User: The target is a DUF2442 domain-containing protein from unclassified Spirochaetota, possibly just one domain of it.

Target sequence: MLKIKDIKWVNGYKIKVLFDGNNEKICDLSDFLEKGDFVELKDISLFKQFRNTGLSIEWPNELDLSSDTLFYIGN

Starting nanobody, numbered sequentially: EVQLVESGGGLVQAGDSLRLSCTASGRSIYSSPVAWFRQAPGKEREFVSVIRDVLGLTDYADSVRGRFSISADSAKNTVYLQMNSLKPEDTAVYYCAVDTRIRITGVDLPEYYKHWGQGTQVTVSS

The two are predicted to dock like this:
């Protein structure tokens, strides 16, 4: 699984993810927030409280996305 | 509390079709990998199919590819397994399972699934 060097908030529900090997992707997480378990992250202040675990992004409400998911959805 | 209830199993003849359902509560089937596994008597559980609805991704074990189709209805929080051209080798207890994390890899490994249904029996006679 790819290591994540850094995650930065961009705007809205977009994050910029720097992967190992100097690969950088913009991930739009809007589809995850339309319904299901991630809906509470529509609160932008909660959305911005993510942390980088090294192999995932994690929020205080215990939701996370793996690095390979971020790589898949990123542009 | 996450609960999964399978239904739709039964006794059918070779060549028949059957549709299994897995209805979840306490967890959205949109936001989580939902998989079907099966276990025949005396064998280990084996992967059948998985859906990650939020990503638009599905996958299948080679033994069922082309015959089985997995789908989701997020409004009913239900995942379906359409099983066509059934063979006696498909006889097993079928389990649905849900993972707590979205991932691309490892979705065919039963140890990554925290929540399981009780199973539904499928028996295919010659």
């Amino acid at each position: 699984m790819l290591k994540i060097k850094d995650i930065k908030w961009v705007n809205g529900y977009k994050i910029k993810v720097l992967f190992d090997g100097n690969n950088e992707k913009i991930c739009d997480l809007s589809d995850f927030l339309e319904k299901g378990d991630f809906v509470e992250l529509k609160d932008i202040s909660l959305f911005k409280q993510f942390r980088n675990t090294g192999l995932s992004i994690e929020w205080p409400n215990e939701l996370d996305l793996s690095s390979d998911t971020l790589f898949y959805i990123g542009n | 509390e996450v609960q999964l209830v399978e239904s739709g199993g039964g006794l059918v003849q070779a060549g028949d079709s059957l549709r299994l359902s897995c209805t979840a509560s306490g967890r959205s089937i949109y936001s989580s990998p939902v998989a079907w596994f099966r276990q025949a008597p005396g064998k280990e559980r084996e992967f059948v199919s998985v859906i990650r609805d939020v990503l638009g991704l599905t996958d299948y074990a080679d033994s069922v590819r082309g015959r089985f189709s997995i789908s989701a209805d997020s409004a009913k929080n239900t995942v379906y397994l359409q099983m066509n051209s059934l063979k006696p080798e498909d006889t097993a207890v079928y389990y649905c399972a849900v993972d707590t994390r979205i991932r691309i890899t490892g979705v065919d490994l039963p140890e990554y699934y925290k929540h399981w249904g009780q199973g539904t029996q499928v028996t295919v006679s010659s």

Advisor: Every structure and binding outcome here is a prediction, and none comes from measurement.

User: The first trial makes Y30K and L57A in the binder. Tyr30 in CDR1 hydrogen-bonds to the target's Asp31 backbone and rests on its Lys35, while Leu57 in CDR2 lies against target Tyr72. What happens?

Advisor: Predicted binding is reduced, and no reliable pose emerges. Lysine may be repelled by target Lys35, and alanine may be too short to reach Tyr72.

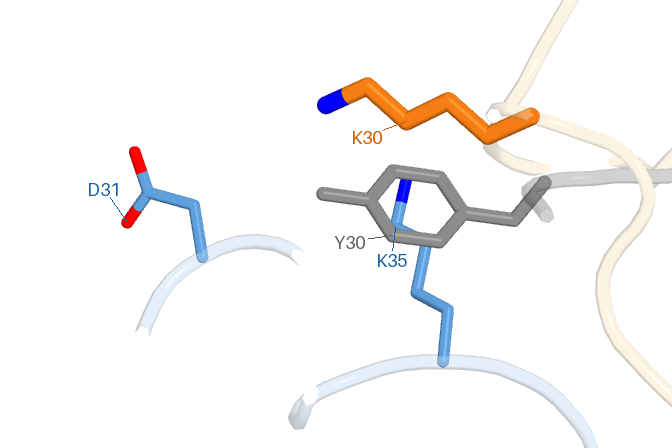
Y30K near target Asp31 and Lys35, with the old side chain gray, the new one orange and target residues blue. In every panel, a dashed line is a polar contact in that particular model; the discussion ignores those that don't recur across predictions.

User: What about S28M, Y30R, R103N and T105R? Ser28 touches target Gly36 and Asp37. In CDR3, Arg103 only grazes the target, and Thr105 hydrogen-bonds to target Asp68.

Advisor: Together they reduce predicted binding and leave the placement uncertain. A positive charge again faces target Lys35, but any of the mutations could be responsible.

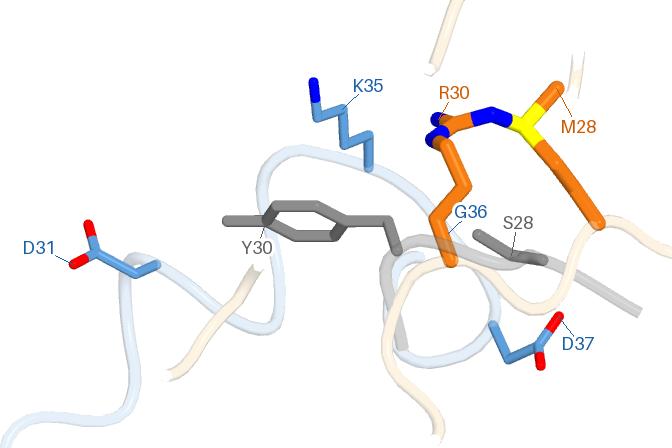
Y30R and S28M, overlaid on the template pose, near target Asp31, Lys35, Gly36 and Asp37.

User: And S28Y with I104V? Ile104 sits against target Asp68 and Tyr72.

Advisor: Predicted binding is essentially unchanged, so the template stays. Both positions keep their contacts, probably because their hydrogen bonds use the backbone, though binder Ser31 loses touch with target Asp37.

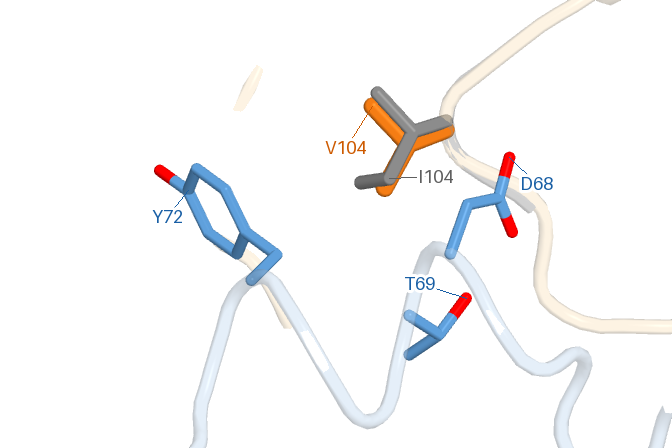
I104V beside target Asp68, Thr69 and Tyr72.

User: Next come S28A and L55R. Leu55 in CDR2 leans on target Thr69 and Tyr72.

Advisor: The pair reduces predicted binding, with no dependable pose. Arginine may suit this largely nonpolar helix surface poorly, although its effect isn't isolated.

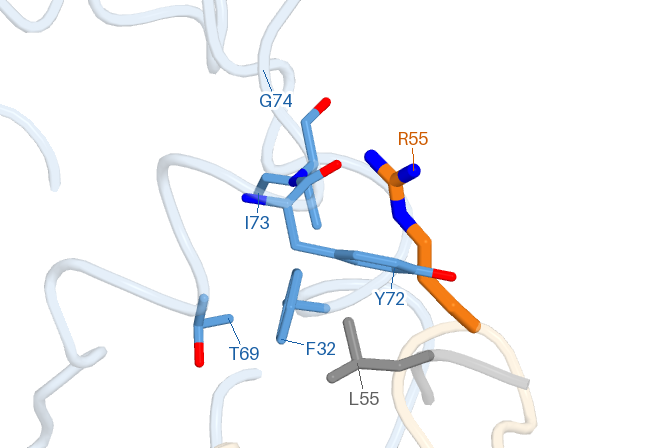
L55R, overlaid on the template pose, near target Phe32, Thr69, Tyr72 and Ile73.

User: How do Y30T, R101H, R103L and T105H fare? Arg101 in CDR3 forms a salt bridge with target Asp64.

Advisor: Predicted binding is reduced, and the model cannot place the binder confidently. Shorter, mostly neutral histidine would probably give up that bridge, one of several possible causes.

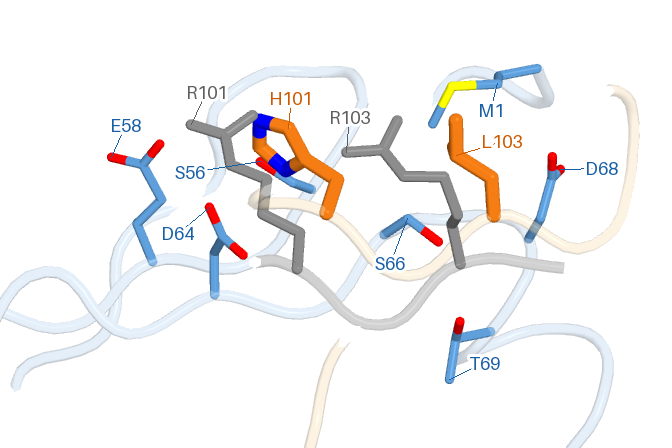
R101H and R103L near target Asp64, Ser66, Asp68 and Thr69.

User: What does S31Y do alone? Ser31 hydrogen-bonds to the target's Asp37 backbone and nestles against its Phe38.

Advisor: It reduces predicted binding and yields no trustworthy pose. A large ring probably doesn't fit where serine tucks against the target loop.

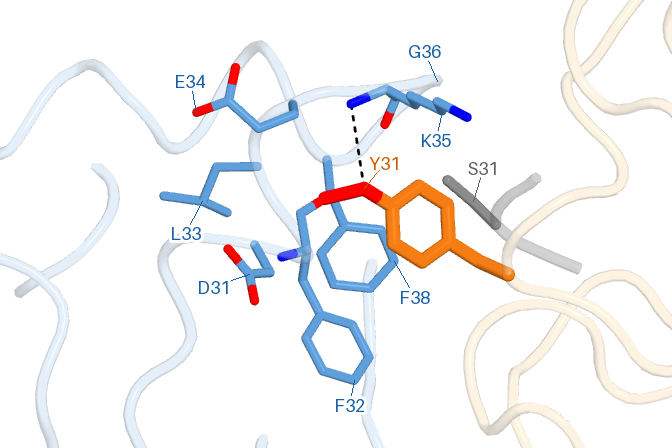
S31Y near target Phe32, Lys35, Gly36 and Phe38.

User: Suppose Y30W replaces the ring on target Lys35, and T105I replaces the hydroxyl at target Asp68?

Advisor: Predicted binding holds about level, and neither is kept. Trp30 covers target Phe32 and Lys35, while Ile105 touches target Met1 and Asp68 and keeps its backbone bond. Binder Ser28 and Ser31 lose their hydrogen bonds to Asp37, so gains and losses may cancel.

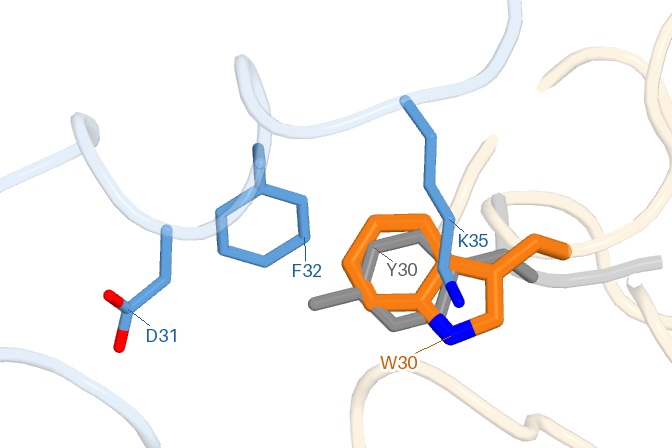
Y30W beside target Asp31, Phe32 and Lys35.

User: What of R27Y and R103Y? Arg27 in CDR1 pairs with target Asp37, while Arg103 skims target Ser66, Asp68 and Thr69.

Advisor: Predicted binding is reduced, with no convincing pose. Removing positive charges from beside acidic target residues is a plausible cause.

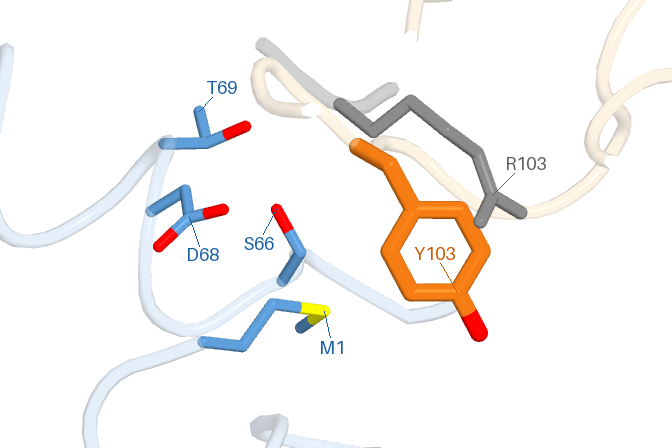
R103Y near target Met1, Ser66, Asp68 and Thr69.

User: Now I102F joins T105I. Ile102 in CDR3 sits among target Phe32, Phe38, Leu65 and Thr69.

Advisor: Predicted binding is greatly improved, and this becomes the template. Phe102 keeps those contacts except Phe38 and pairs its backbone with that of target Ser66. Ile105 rests on target Asp68, and binder Leu55 shifts from target Thr69 to Ile73. Better nonpolar packing may explain it, but neither mutation can be credited alone.

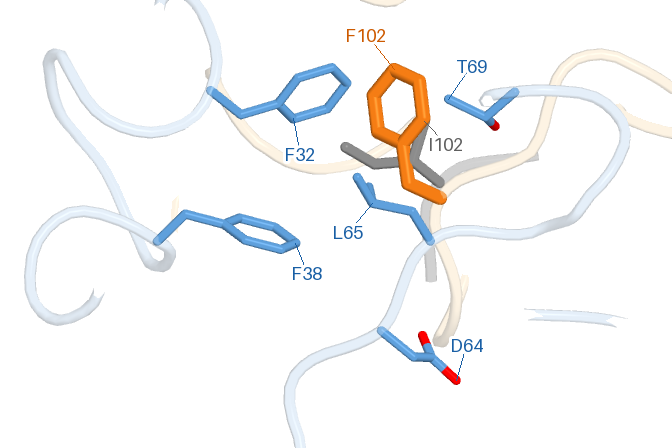
I102F among target Phe32, Phe38, Leu65 and Thr69.

User: What if F102Y adds a hydroxyl to that ring?

Advisor: That reduces predicted binding. The contacts are the same and so don't explain it; perhaps a hydroxyl is costly in this greasy pocket.

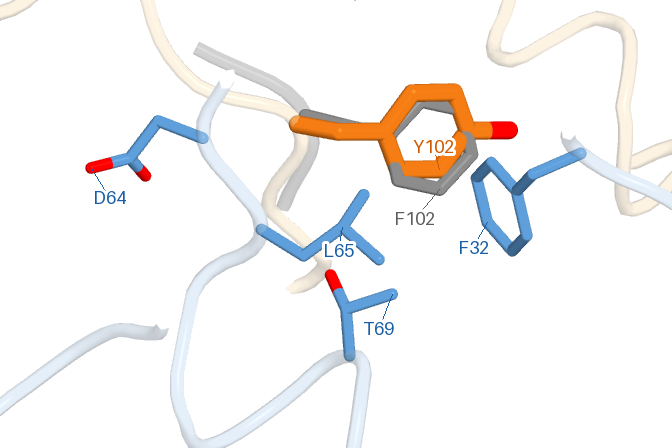
F102Y among target Phe32, Leu65 and Thr69.

User: How about Y30S and L57N, at the residues touching target Asp31, Lys35 and Tyr72?

Advisor: Predicted binding is sharply reduced. Ser30 still touches Lys35 but loses the Asp31 bond. Asn57 leaves Tyr72, and binder Leu55 loses both Tyr72 and Ile73. Small polar side chains probably cover these surfaces poorly.

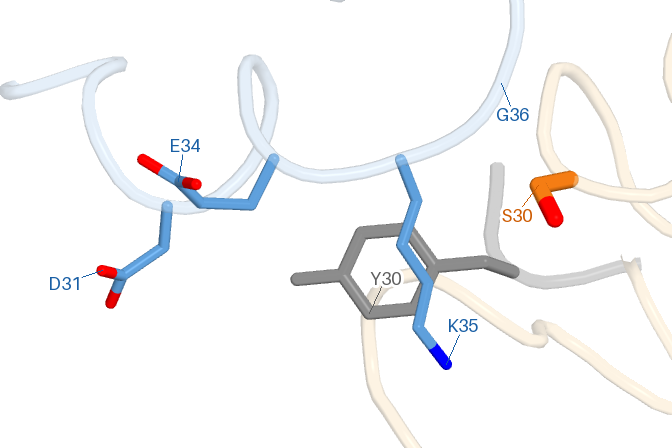
Y30S near target Asp31, Lys35 and Gly36.

User: Then take L57I, F102I, I105T and Y112N. This alters the contact with target Tyr72, restores the original residues at the pocket and at target Asp68, and changes a CDR3 tyrosine with no stable contact.

Advisor: The result is a large reduction in predicted binding. Ile57 only brushes Tyr72, and Thr105 trades packing on Asp68 for a hydrogen bond, while Ile102 still occupies the pocket. Poorer packing along the target helix may be the cause.

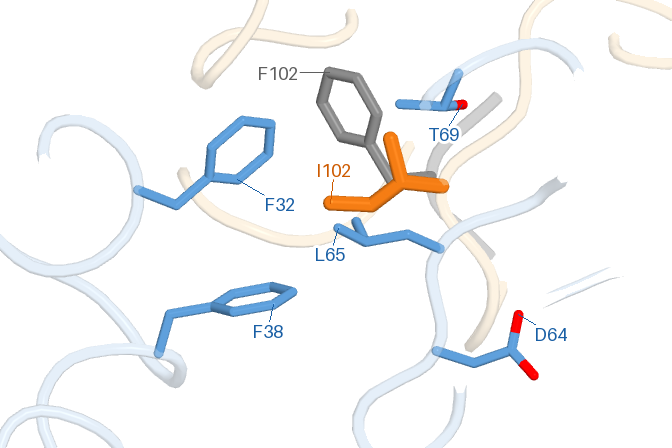
F102I among target Phe32, Phe38, Leu65 and Thr69.

User: What about F102I and Y112N with I29V and T100R? Neither Ile29 in CDR1 nor Thr100 in CDR3 steadily touches the target.

Advisor: This combination improves predicted binding greatly and is the new template. Arg100 forms a salt bridge with target Glu58 and a hydrogen bond to the Glu62 backbone. Ile102 pairs its backbone with target Asp64 and Ser66, while Val29 and Asn112 make no lasting contact. Arginine meeting an acidic strand is the likeliest gain, though it isn't isolated. The previous trial's loss now points toward L57I or I105T.

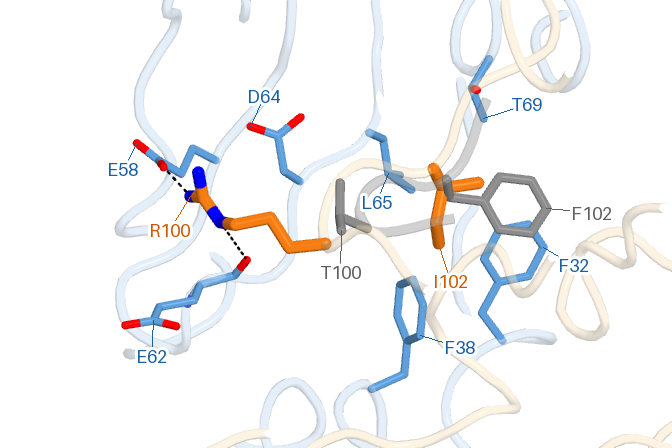
F102I and T100R near target Phe38, Glu58, Glu62, Asp64 and Leu65.

User: And R100T with I105S, at the contacts with target Glu58, Glu62 and Asp68?

Advisor: Predicted binding is reduced. Thr100 loses the salt bridge, and Ser105 hydrogen-bonds to Asp68 instead of packing on it. Either loss could matter.

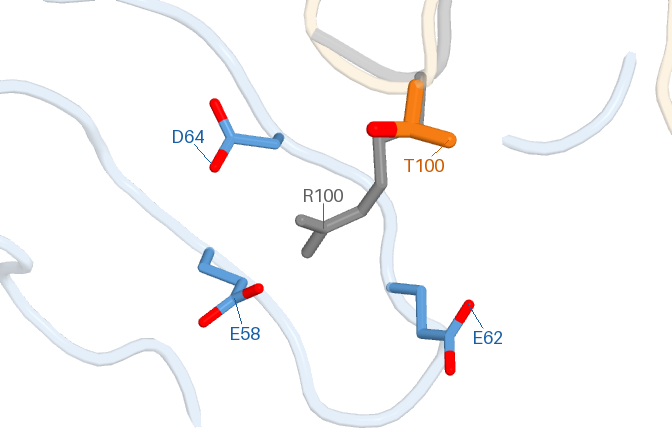
R100T near target Glu58, Glu62 and Asp64.

User: What does S28R do? Ser28 lies against target Gly36.

Advisor: It strongly reduces predicted binding. Arg28 reaches to target Asn61 and Leu63, while binder Tyr30 loses target Lys35 and binder Ser31 loses a bond to target Asp37. Since tyrosine was tolerated here earlier, size alone is an unlikely cause; the new contacts may pull CDR1 out of place.

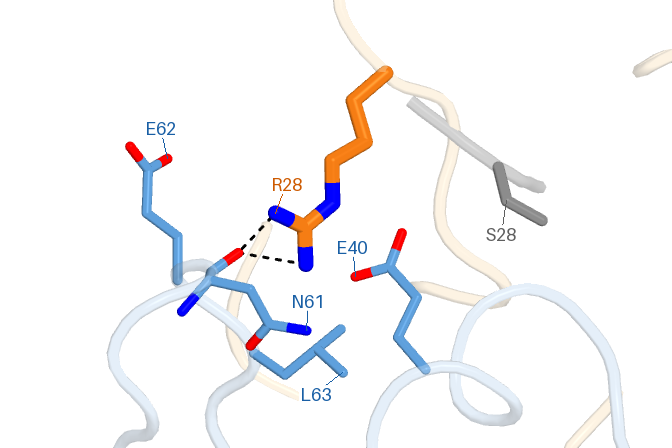
S28R, with the old binder overlaid on the new pose, near target Asn61, Glu62 and Leu63.

User: Consider S31R, L55Y, I102K and I105N. Ser31 meets target Asp37 and Phe38, Leu55 meets Phe32 and Thr69, Ile102 meets Phe38 and Leu65, and Ile105 meets Asp68.

Advisor: Predicted binding is greatly reduced, and no credible pose remains. Lysine in the nonpolar pocket and arginine at the snug position 31 are both suspects.

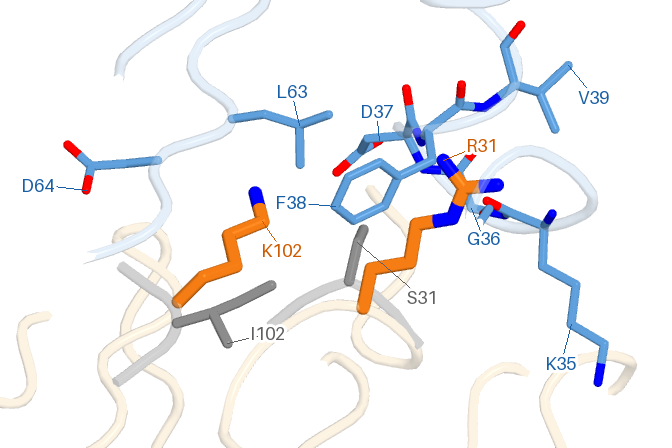
I102K and S31R, overlaid on the template pose, near target Phe32, Asp37, Phe38 and Asp64.

User: What about P33A? Pro33 in CDR1 has no persistent target contact.

Advisor: Predicted binding is improved, and the template takes this mutation. Ala33 doesn't touch the target either, but binder Arg100 now lies against target Asp64, and binder Ser31 trades a hydrogen bond to target Asp37 for packing. Removing proline's backbone constraint may let the loops settle better.

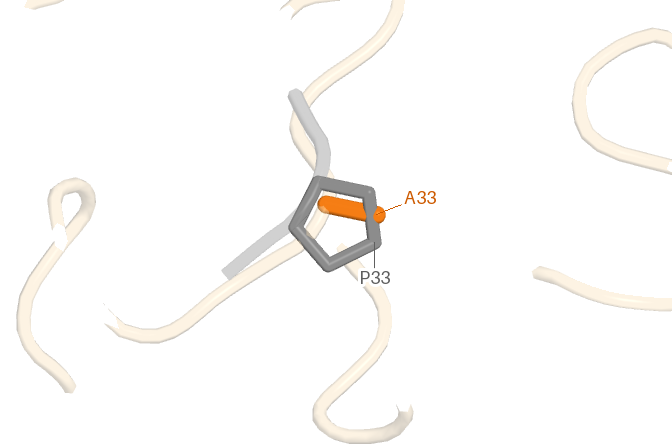
P33A, with no target residue close enough to draw.

User: And I102D? Ile102 rests on target Leu65, with backbone bonds to Asp64, Ser66 and Thr69.

Advisor: A steep reduction in predicted binding follows. The pose shifts, Asp102 only hydrogen-bonds to Thr69, and CDR1 loses contacts with target Gly36 and Glu62. A carboxylate probably suits neither the nonpolar pocket nor nearby Asp64.

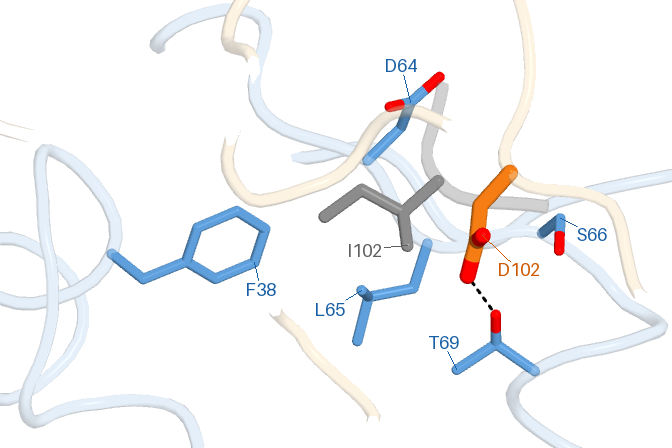
I102D near target Phe38, Asp64, Leu65, Ser66 and Thr69.

User: How do S28A, S31I, L55A and R100K fare? The serines touch the target from Gly36 to Phe38, Leu55 touches its Phe32 and Thr69, and Arg100 bridges its Glu58 and Asp64.

Advisor: They reduce predicted binding severely, leaving the pose unresolved. Isoleucine may crowd position 31, alanine offers less packing, and lysine lacks arginine's broad hydrogen-bonding group, but the effects can't be separated.

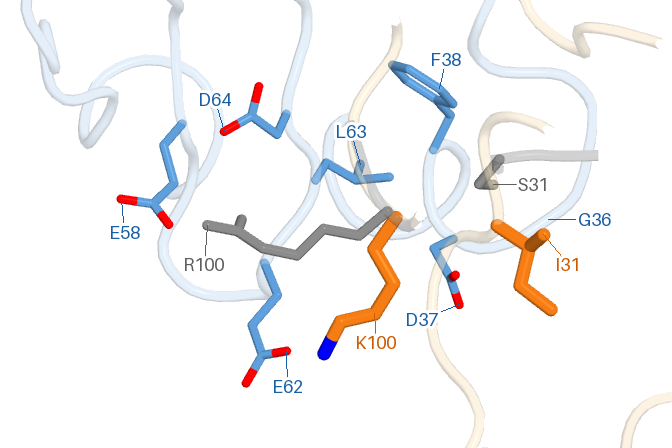
R100K and S31I, overlaid on the template pose, near target Asp37, Phe38, Glu58 and Asp64.

User: Which design is best overall?

Advisor: The template carrying I29V, P33A, T100R, T105I and Y112N. Its predicted binding is greatly improved over the start, and its interface is modelled confidently.

Final sequence: EVQLVESGGGLVQAGDSLRLSCTASGRSVYSSAVAWFRQAPGKEREFVSVIRDVLGLTDYADSVRGRFSISADSAKNTVYLQMNSLKPEDTAVYYCAVDRRIRIIGVDLPENYKHWGQGTQVTVSS

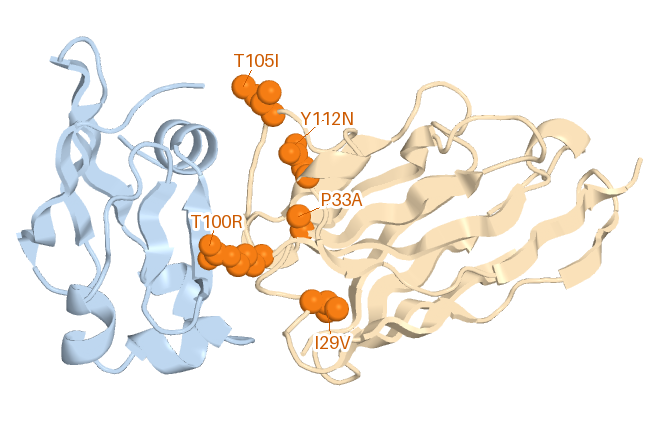
The final complex, with the target pale blue, the binder pale orange and the changed side chains as orange spheres.

User: What does this target want from a binder?

Advisor: The predictions favor a nonpolar residue at binder position 102, isoleucine or phenylalanine, against target Leu65, with its backbone bonded to the target strand at Ser66. Beside it, they favor arginines at 100 and 101 facing target Glu58 and Asp64. Along the target helix from Asp68 to Tyr72, they favor leucines at 55 and 57, isoleucine or valine at 104, and isoleucine at 105.

In CDR1, they favor Arg27 near acidic target residues, an aromatic at 30 over target Lys35, a small serine at 31, and alanine over proline at 33. They disfavor aspartate or tyrosine at 102, arginine at 28 and bulk at 31. Most of the other preferences rest on grouped mutations and are less certain.